Q: The target is a MarR family transcriptional regulator from Acinetobacter.

Target sequence: MNIPTIQRFEEIKDILVYVAFSKHEVTSAELEEHVCDKTRSQLNLKLKALVQAGYLAFTKKRCTRLYVATDKTKQLFGVKA

Starting minibinder: MSEIEILIEYYKDQLSDEEVELIKELWRVKNGLKKSKKSVKEIAEELNKAAKKRGSAIAYTLAIFIQEEQ

Computed backbone of the complex, before any changes:
Amino acid sequence: MNIPTIQRFEEIKDILVYVAFSKHEVTSAELEEHVCDKTRSQLNLKLKALVQAGYLAFTKKRCTRLYVATDKTKQLFGVKA
Amino acid sequence: MSEIEILIEYYKDQLSDEEVELIKELWRVKNGLKKSKKSVKEIAEELNKAAKKRGSAIAYTLAIFIQEEQ
């Protein structure tokens, strides 16, 4: 299914804003529930790309990735580091 | 109409003229449509600086979109 250009852009924006303003580490399940309609598999690919580009980072607890926004991302969106 | 032209038009009321010109330059250089002494990364940093002055989340995200999505 072709995702319109605006939807593709807004998915990136919504993921980054959600994670950057969260007071906690964020899982892909939380993002799937609250932010976007992608499958978990599609979302994990997007999150991997954002980590590789330096916008997100993660740690692992019990085989679950816990995402946070990097300082670069927080600074770009005006969030205090 | 290209993806970036669609996005610029959709968000035009939230973008300054400076941001629009830097967004266009970034996209053109990224896609090989314009030769520049500045790298894609250098142009993106200029865009980030302009967007930071106004607190423009849209301009910041467009810089990300151009560099990471095709």
């Amino acid at each position: 299914m072709n995702i319109p250009t605006i939807q593709r852009f807004e998915e990136i924006k919504d993921i980054l804003v959600y994670v950057a303003f969260s007071k906690h580490e964020v899982t892909s399940a939380e993002l799937e529930e609250h932010v976007c309609d992608k499958t978990r598999s599609q979302l994990n690919l997007k999150l991997k790309a954002l980590v590789q580009a330096g916008y997100l980072a993660f740690t692992k607890k019990r085989c679950t990735r816990l995402y946070v926004a990097t300082d670069k991302t927080k600074q770009l969106f005006g969030v205090k580091a | 109409m290209s993806e970036i032209e669609i996005l610029i038009e959709y968000y035009k009321d939230q973008l300054s003229d400076e941001e629009v010109e830097l967004i266009k330059e970034l996209w053109r250089v990224k896609n090989g449509l314009k030769k520049s002494k500045k790298s894609v990364k250098e142009i993106a940093e200029e865009l980030n600086k302009a967007a930071k002055k106004r607190g423009s989340a849209i301009a910041y995200t467009l810089a990300i979109f151009i560099q990471e999505e095709q």

A: Every structure and outcome here comes from computational prediction, not measurement.

Q: Binder Leu7, in helix 1, touches target Thr5, Ile6 and Phe9, while binder Thr61, in helix 4, touches target Phe9, Ile12 and Lys13. What's the verdict on Leu7Trp+Thr61Trp?

A: Unfavourable, with far weaker predicted binding. No reliable pose emerges. Two bulky rings may crowd target Phe9, but this round cannot separate their effects.

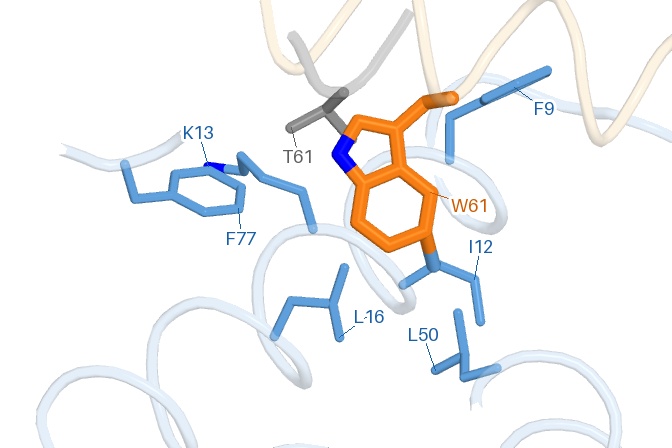
Thr61Trp, with the old side chain gray, the new one orange and target residues, including Phe9, Ile12 and Lys13, blue. The close-ups each come from a single predicted structure, whose polar contacts are dashed; the text goes by what most predictions agree on, which may be fewer bonds.

Q: Binder Glu3, in helix 1, touches target Thr5 and forms a salt bridge with Arg8. Is Glu3Lys predicted to bind better?

A: No, worse. Lysine still touches target Thr5 but puts a positive charge near Arg8, probably turning attraction into repulsion. Binder Glu69 also loses target Ile12 and Lys46.

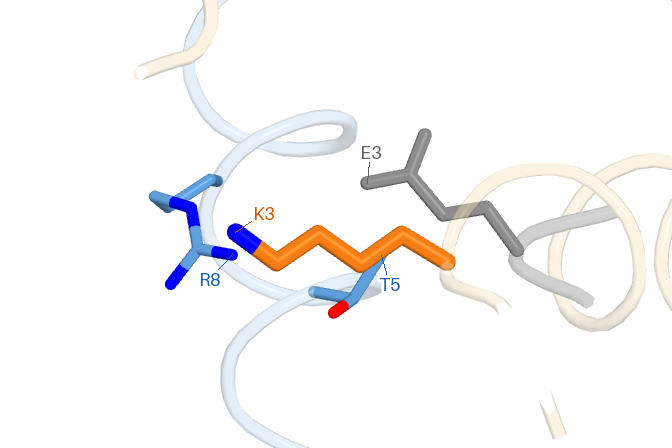
Glu3Lys beside target Thr5 and Arg8.

Q: Binder Tyr10, in helix 1, rests against target Ile6. Is the binder improved by Tyr10Met?

A: It appears not; predicted binding worsens. The pose is uncertain, but a flexible chain may cover Ile6 less well than a broad ring.

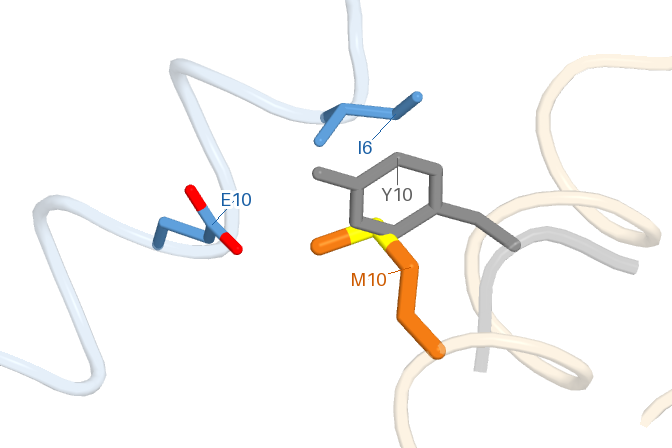
Tyr10Met near target Ile6 and Glu10.

Q: Binder Glu69, in a loop, forms salt bridges with target Arg8 and Lys46 and touches Ile12. What's the verdict on Glu69Tyr?

A: Neutral. Predicted binding is about the same. Tyrosine lies against target Ile12 and Lys46 and makes backbone-mediated hydrogen bonds with Arg8 and Lys46, perhaps offsetting the lost charge pairs. The starting design remains the current lead.

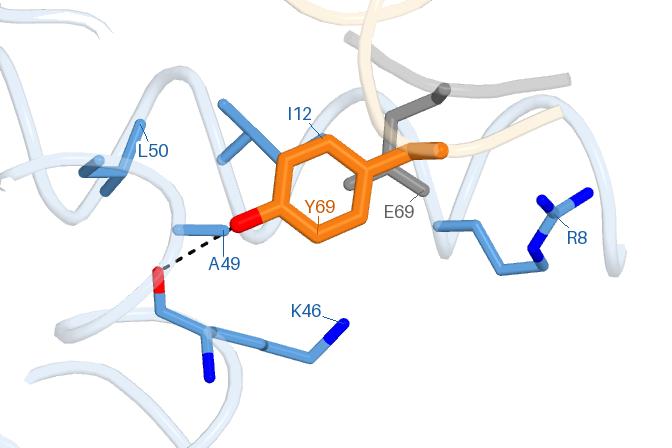
Glu69Tyr with target Arg8, Ile12 and Lys46.

Q: Back to binder Thr61, against target Phe9, Ile12 and Lys13. Is Thr61Trp alone predicted to bind better?

A: No, worse, and without a dependable pose. Tryptophan is probably too large here. The drop is smaller than with both tryptophans, suggesting that Leu7Trp adds harm in that pair.

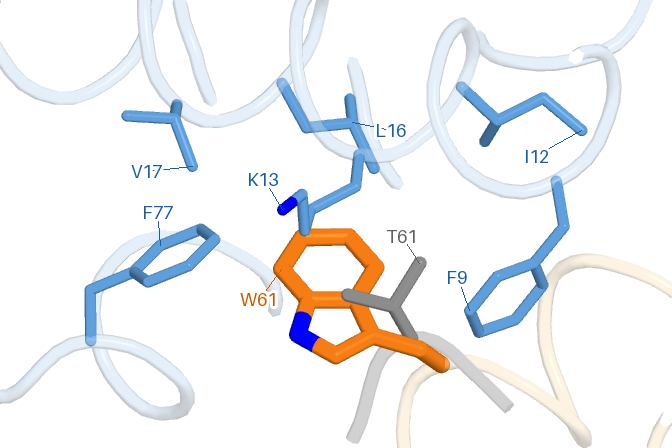
Thr61Trp among target Phe9, Ile12, Lys13 and Leu16.

Q: Binder Phe65, in helix 4, contacts target Arg8, Phe9 and Ile12. Does Phe65Val improve the binder?

A: It appears not; predicted binding worsens greatly. The complex cannot be placed with confidence. Valine is hydrophobic but probably too short to fill the ring's space.

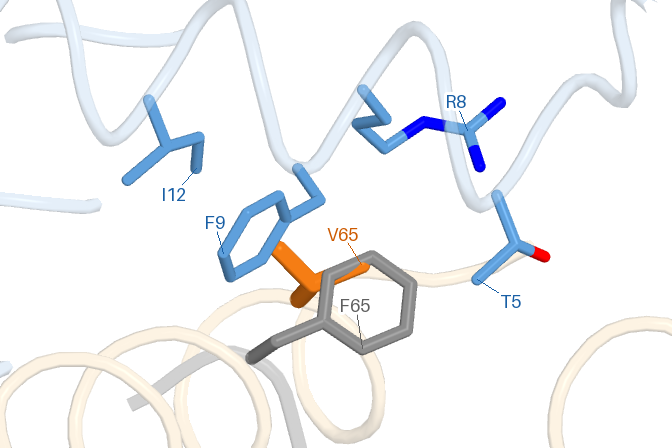
Phe65Val facing target Arg8, Phe9 and Ile12.

Q: What's the verdict on Phe65Gln, replacing that same ring?

A: Unfavourable, with weaker predicted binding. Its contacts are uncertain, but a polar amide seems a poor partner for target Phe9 and Ile12.

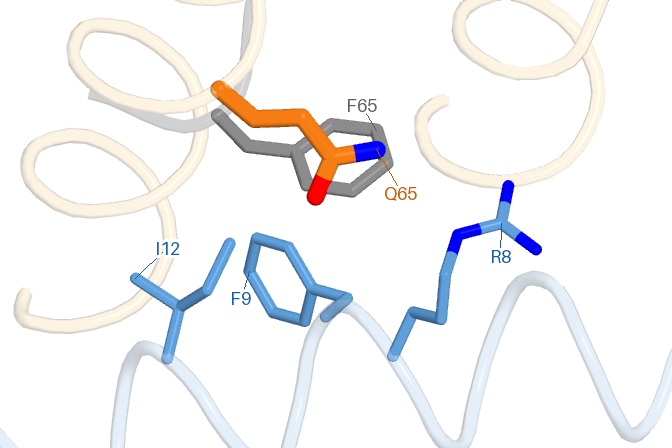
Phe65Gln facing target Arg8, Phe9 and Ile12.

Q: Is Thr61Ile, at the threonine touching target Phe9, Ile12 and Lys13, predicted to be the better binder?

A: No, comparable, so it is not kept. Isoleucine retains target Phe9 and Lys13 and trades Ile12 for Phe77, while neighbouring contacts shift. Being branched like threonine, it may fit where tryptophan cannot.

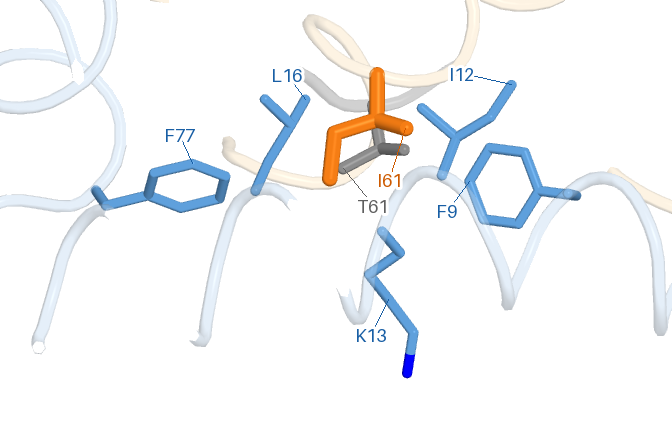
Thr61Ile among target Phe9, Ile12, Lys13 and Phe77.

Q: Binder Ile64, in helix 4, leans on target Tyr55. Is the binder improved by Ile64Val?

A: It appears not; predicted binding hardly changes. Valine keeps target Tyr55 and adds Leu50, while binder Glu68 loses target Ala53. These shifts may cancel, and the current lead stands.

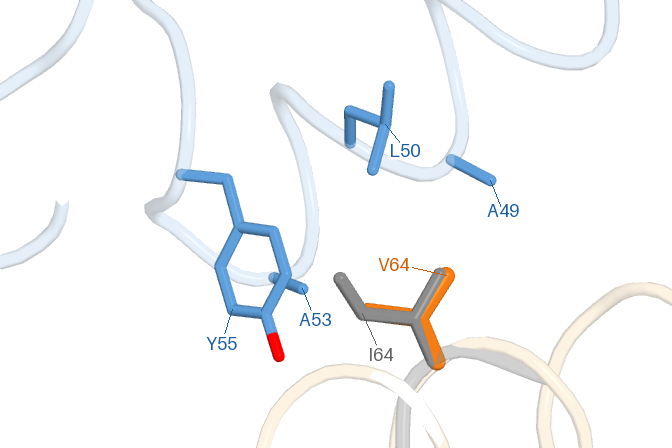
Ile64Val near target Leu50 and Tyr55, with the old binder laid onto the new pose.

Q: Binder Leu7 spans target Thr5, Ile6 and Phe9. What's the verdict on Leu7Ala?

A: Unfavourable: predicted binding weakens. There is no trustworthy pose, but a lone methyl group probably leaves this largely hydrophobic patch uncovered.

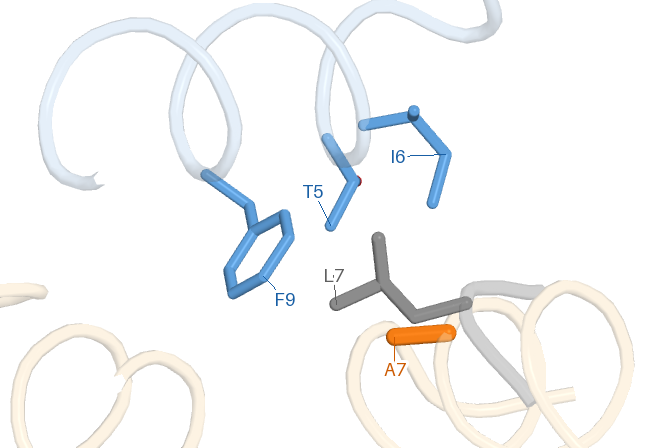
Leu7Ala opposite target Thr5, Ile6 and Phe9.

Q: Is Phe65Met, replacing the ring against target Arg8, Phe9 and Ile12, predicted to bind better?

A: No, worse, with its placement unresolved. Since even a long hydrophobic chain falls short, as valine and glutamine do, the ring's size and flat shape probably matter.

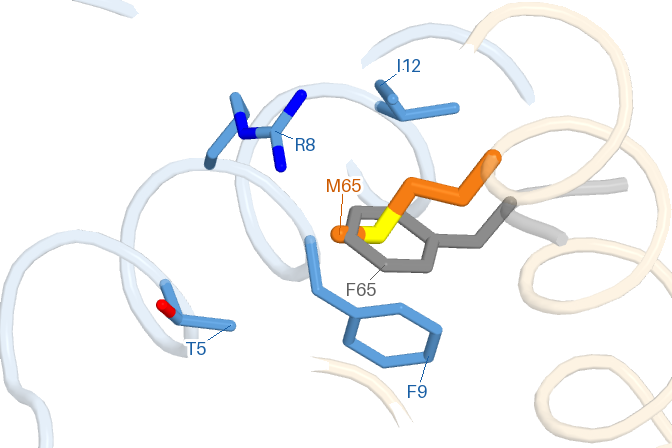
Phe65Met beside target Arg8, Phe9 and Ile12.

Q: Binder Glu3 meets target Thr5 and pairs with Arg8. Does Glu3Trp improve things?

A: It appears not; predicted binding worsens. The new contacts are unclear. Both tryptophan and lysine remove the negative charge, suggesting that target Arg8 favours an acidic partner here.

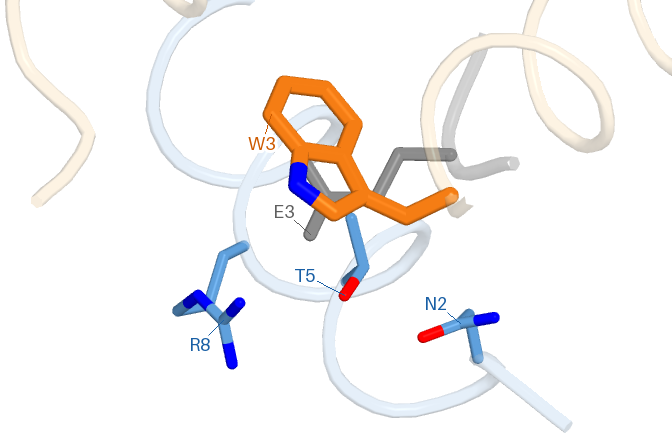
Glu3Trp near target Asn2, Thr5 and Arg8.

Q: Binder Tyr60, in helix 4, sits against target Leu76. What's the verdict on Tyr60Ala?

A: Favourable: predicted binding improves greatly, making this the current lead. Alanine touches target Phe77, and binder Glu3 gains a hydrogen bond to target Thr5. Removing the ring may let helix 4 settle better, though these modest contact changes don't fully explain the gain.

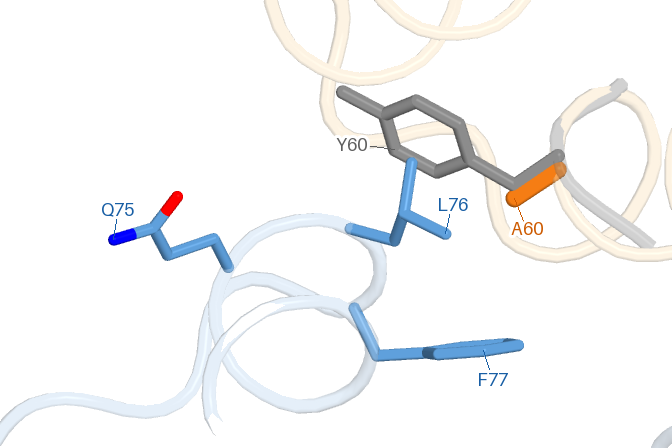
Tyr60Ala beside target Gln75, Leu76 and Phe77.

Q: In binder helix 3, Glu45 has no persistent target contact and Asn48 touches target Leu76. Is adding Glu45Asp+Asn48Glu predicted to give a better binder?

A: Yes, predicted better, and both mutations carry forward. Binder Glu48 keeps target Leu76 and hydrogen-bonds to Tyr55, while binder Asp45 has no lasting partner. Binder Lys52 and Ile64 gain target Gln75 and Leu16, respectively, although binder Lys41 nears the like-charged target Lys72. The hydrogen bond may help, but neither mutation is tested alone.

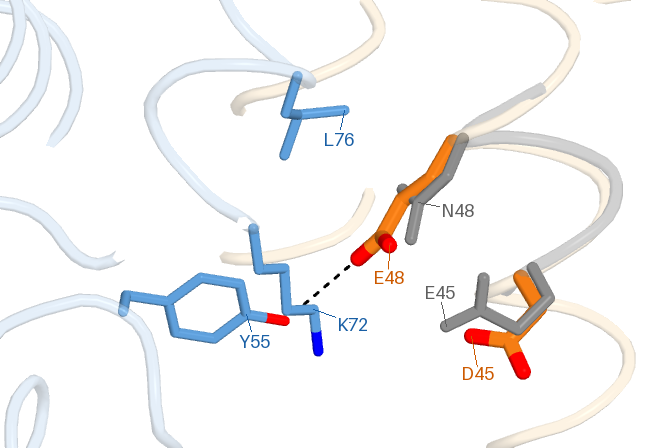
Glu45Asp+Asn48Glu with target Tyr55, Lys72 and Leu76.

Q: Binder Thr61 still touches target Phe9, Ile12 and Lys13, and binder Glu69 meets target Arg8, Lys46 and Ile12. Is the current lead improved by Thr61Val+Glu69Gln?

A: It appears not; predicted binding is far worse. Valine trades target Ile12 for Phe77, and glutamine holds no steady contact. Losing the salt bridges without the replacement contacts tyrosine offers may be costly, but the blame cannot be assigned to one mutation.

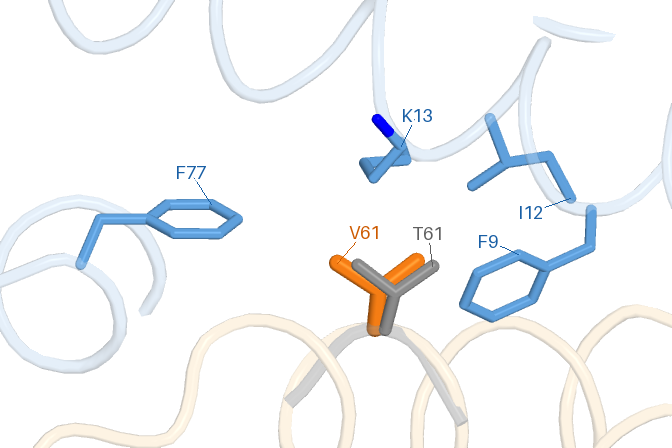
Thr61Val among target Phe9, Ile12, Lys13 and Phe77.

Q: Binder Glu68, in helix 4, touches target Ala53. What's the verdict on Glu68Val?

A: Favourable: predicted binding improves, and the mutation joins the current lead. Valine nestles against target Ala49 and Leu50, a nonpolar surface that probably suits it better than a carboxylate. Binder Asp45 gains a salt bridge to target Lys72, and binder Lys52 a hydrogen bond to target Gln75, though the Glu3 hydrogen bond to target Thr5 is among the contacts lost.

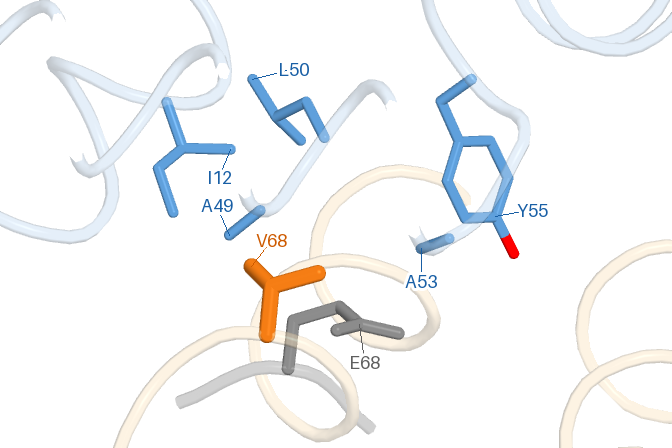
Glu68Val against target Ala49, Leu50 and Ala53.

Q: Binder Glu48 now hydrogen-bonds to target Tyr55, touches it and Leu76, and pairs with Lys72. Is Glu48Pro predicted to bind better?

A: No, far worse. Proline keeps only target Leu76, and binder Lys52 loses its hydrogen bond to target Gln75. Besides removing polar contacts, proline probably distorts helix 3, since it lacks a backbone amide hydrogen.

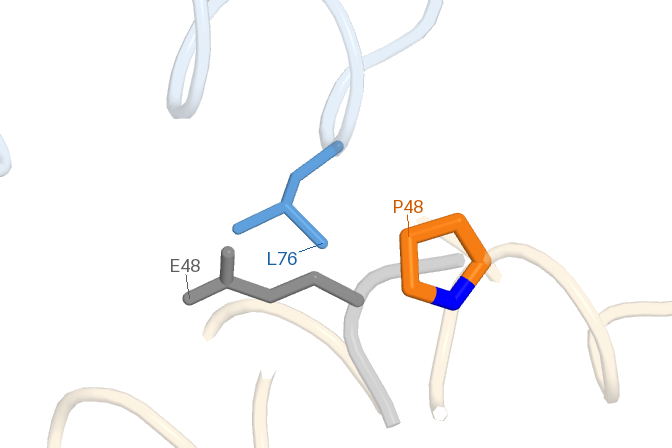
Glu48Pro near target Leu76, with the old binder laid onto the new pose.

Q: Which design ranks best overall?

A: The one carrying Glu45Asp+Asn48Glu+Tyr60Ala+Glu68Val. It is predicted to bind far better than the start, with a confidently modelled interface.

Its sequence: MSEIEILIEYYKDQLSDEEVELIKELWRVKNGLKKSKKSVKEIADELEKAAKKRGSAIAATLAIFIQVEQ

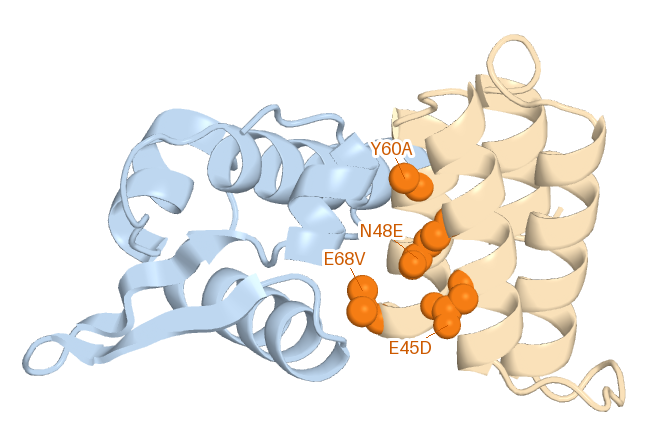
The whole final complex, with the target pale blue, the binder pale orange and side chains that differ from the start as orange spheres.

Q: What does this target want from a binder?

A: The predictions favour well-fitted hydrophobic cover over target Ile6, Phe9 and their neighbours: leucine at binder position 7, aromatic rings at 10 and 65, and a modest branched residue, threonine or isoleucine, at 61. They prefer alanine to tyrosine at binder position 60, beside target Leu76, and valine to glutamate at 68, against target Ala49 and Leu50. Binder position 64 accepts isoleucine or valine.

Around that core, they favour acids facing the target's positive charges: binder Glu3 and Glu69 at target Arg8, with Glu69 also reaching target Lys46, and binder Asp45 and Glu48 at target Lys72, with Glu48 also bonding to target Tyr55. Tyrosine is a comparable alternative at 69 in the starting design.

On the binder, the predictions argue against lysine or tryptophan at 3, alanine at 7, losing the rings at 10 or 65, tryptophan at 61 (especially with another at 7), Thr61Val+Glu69Gln, and proline at 48.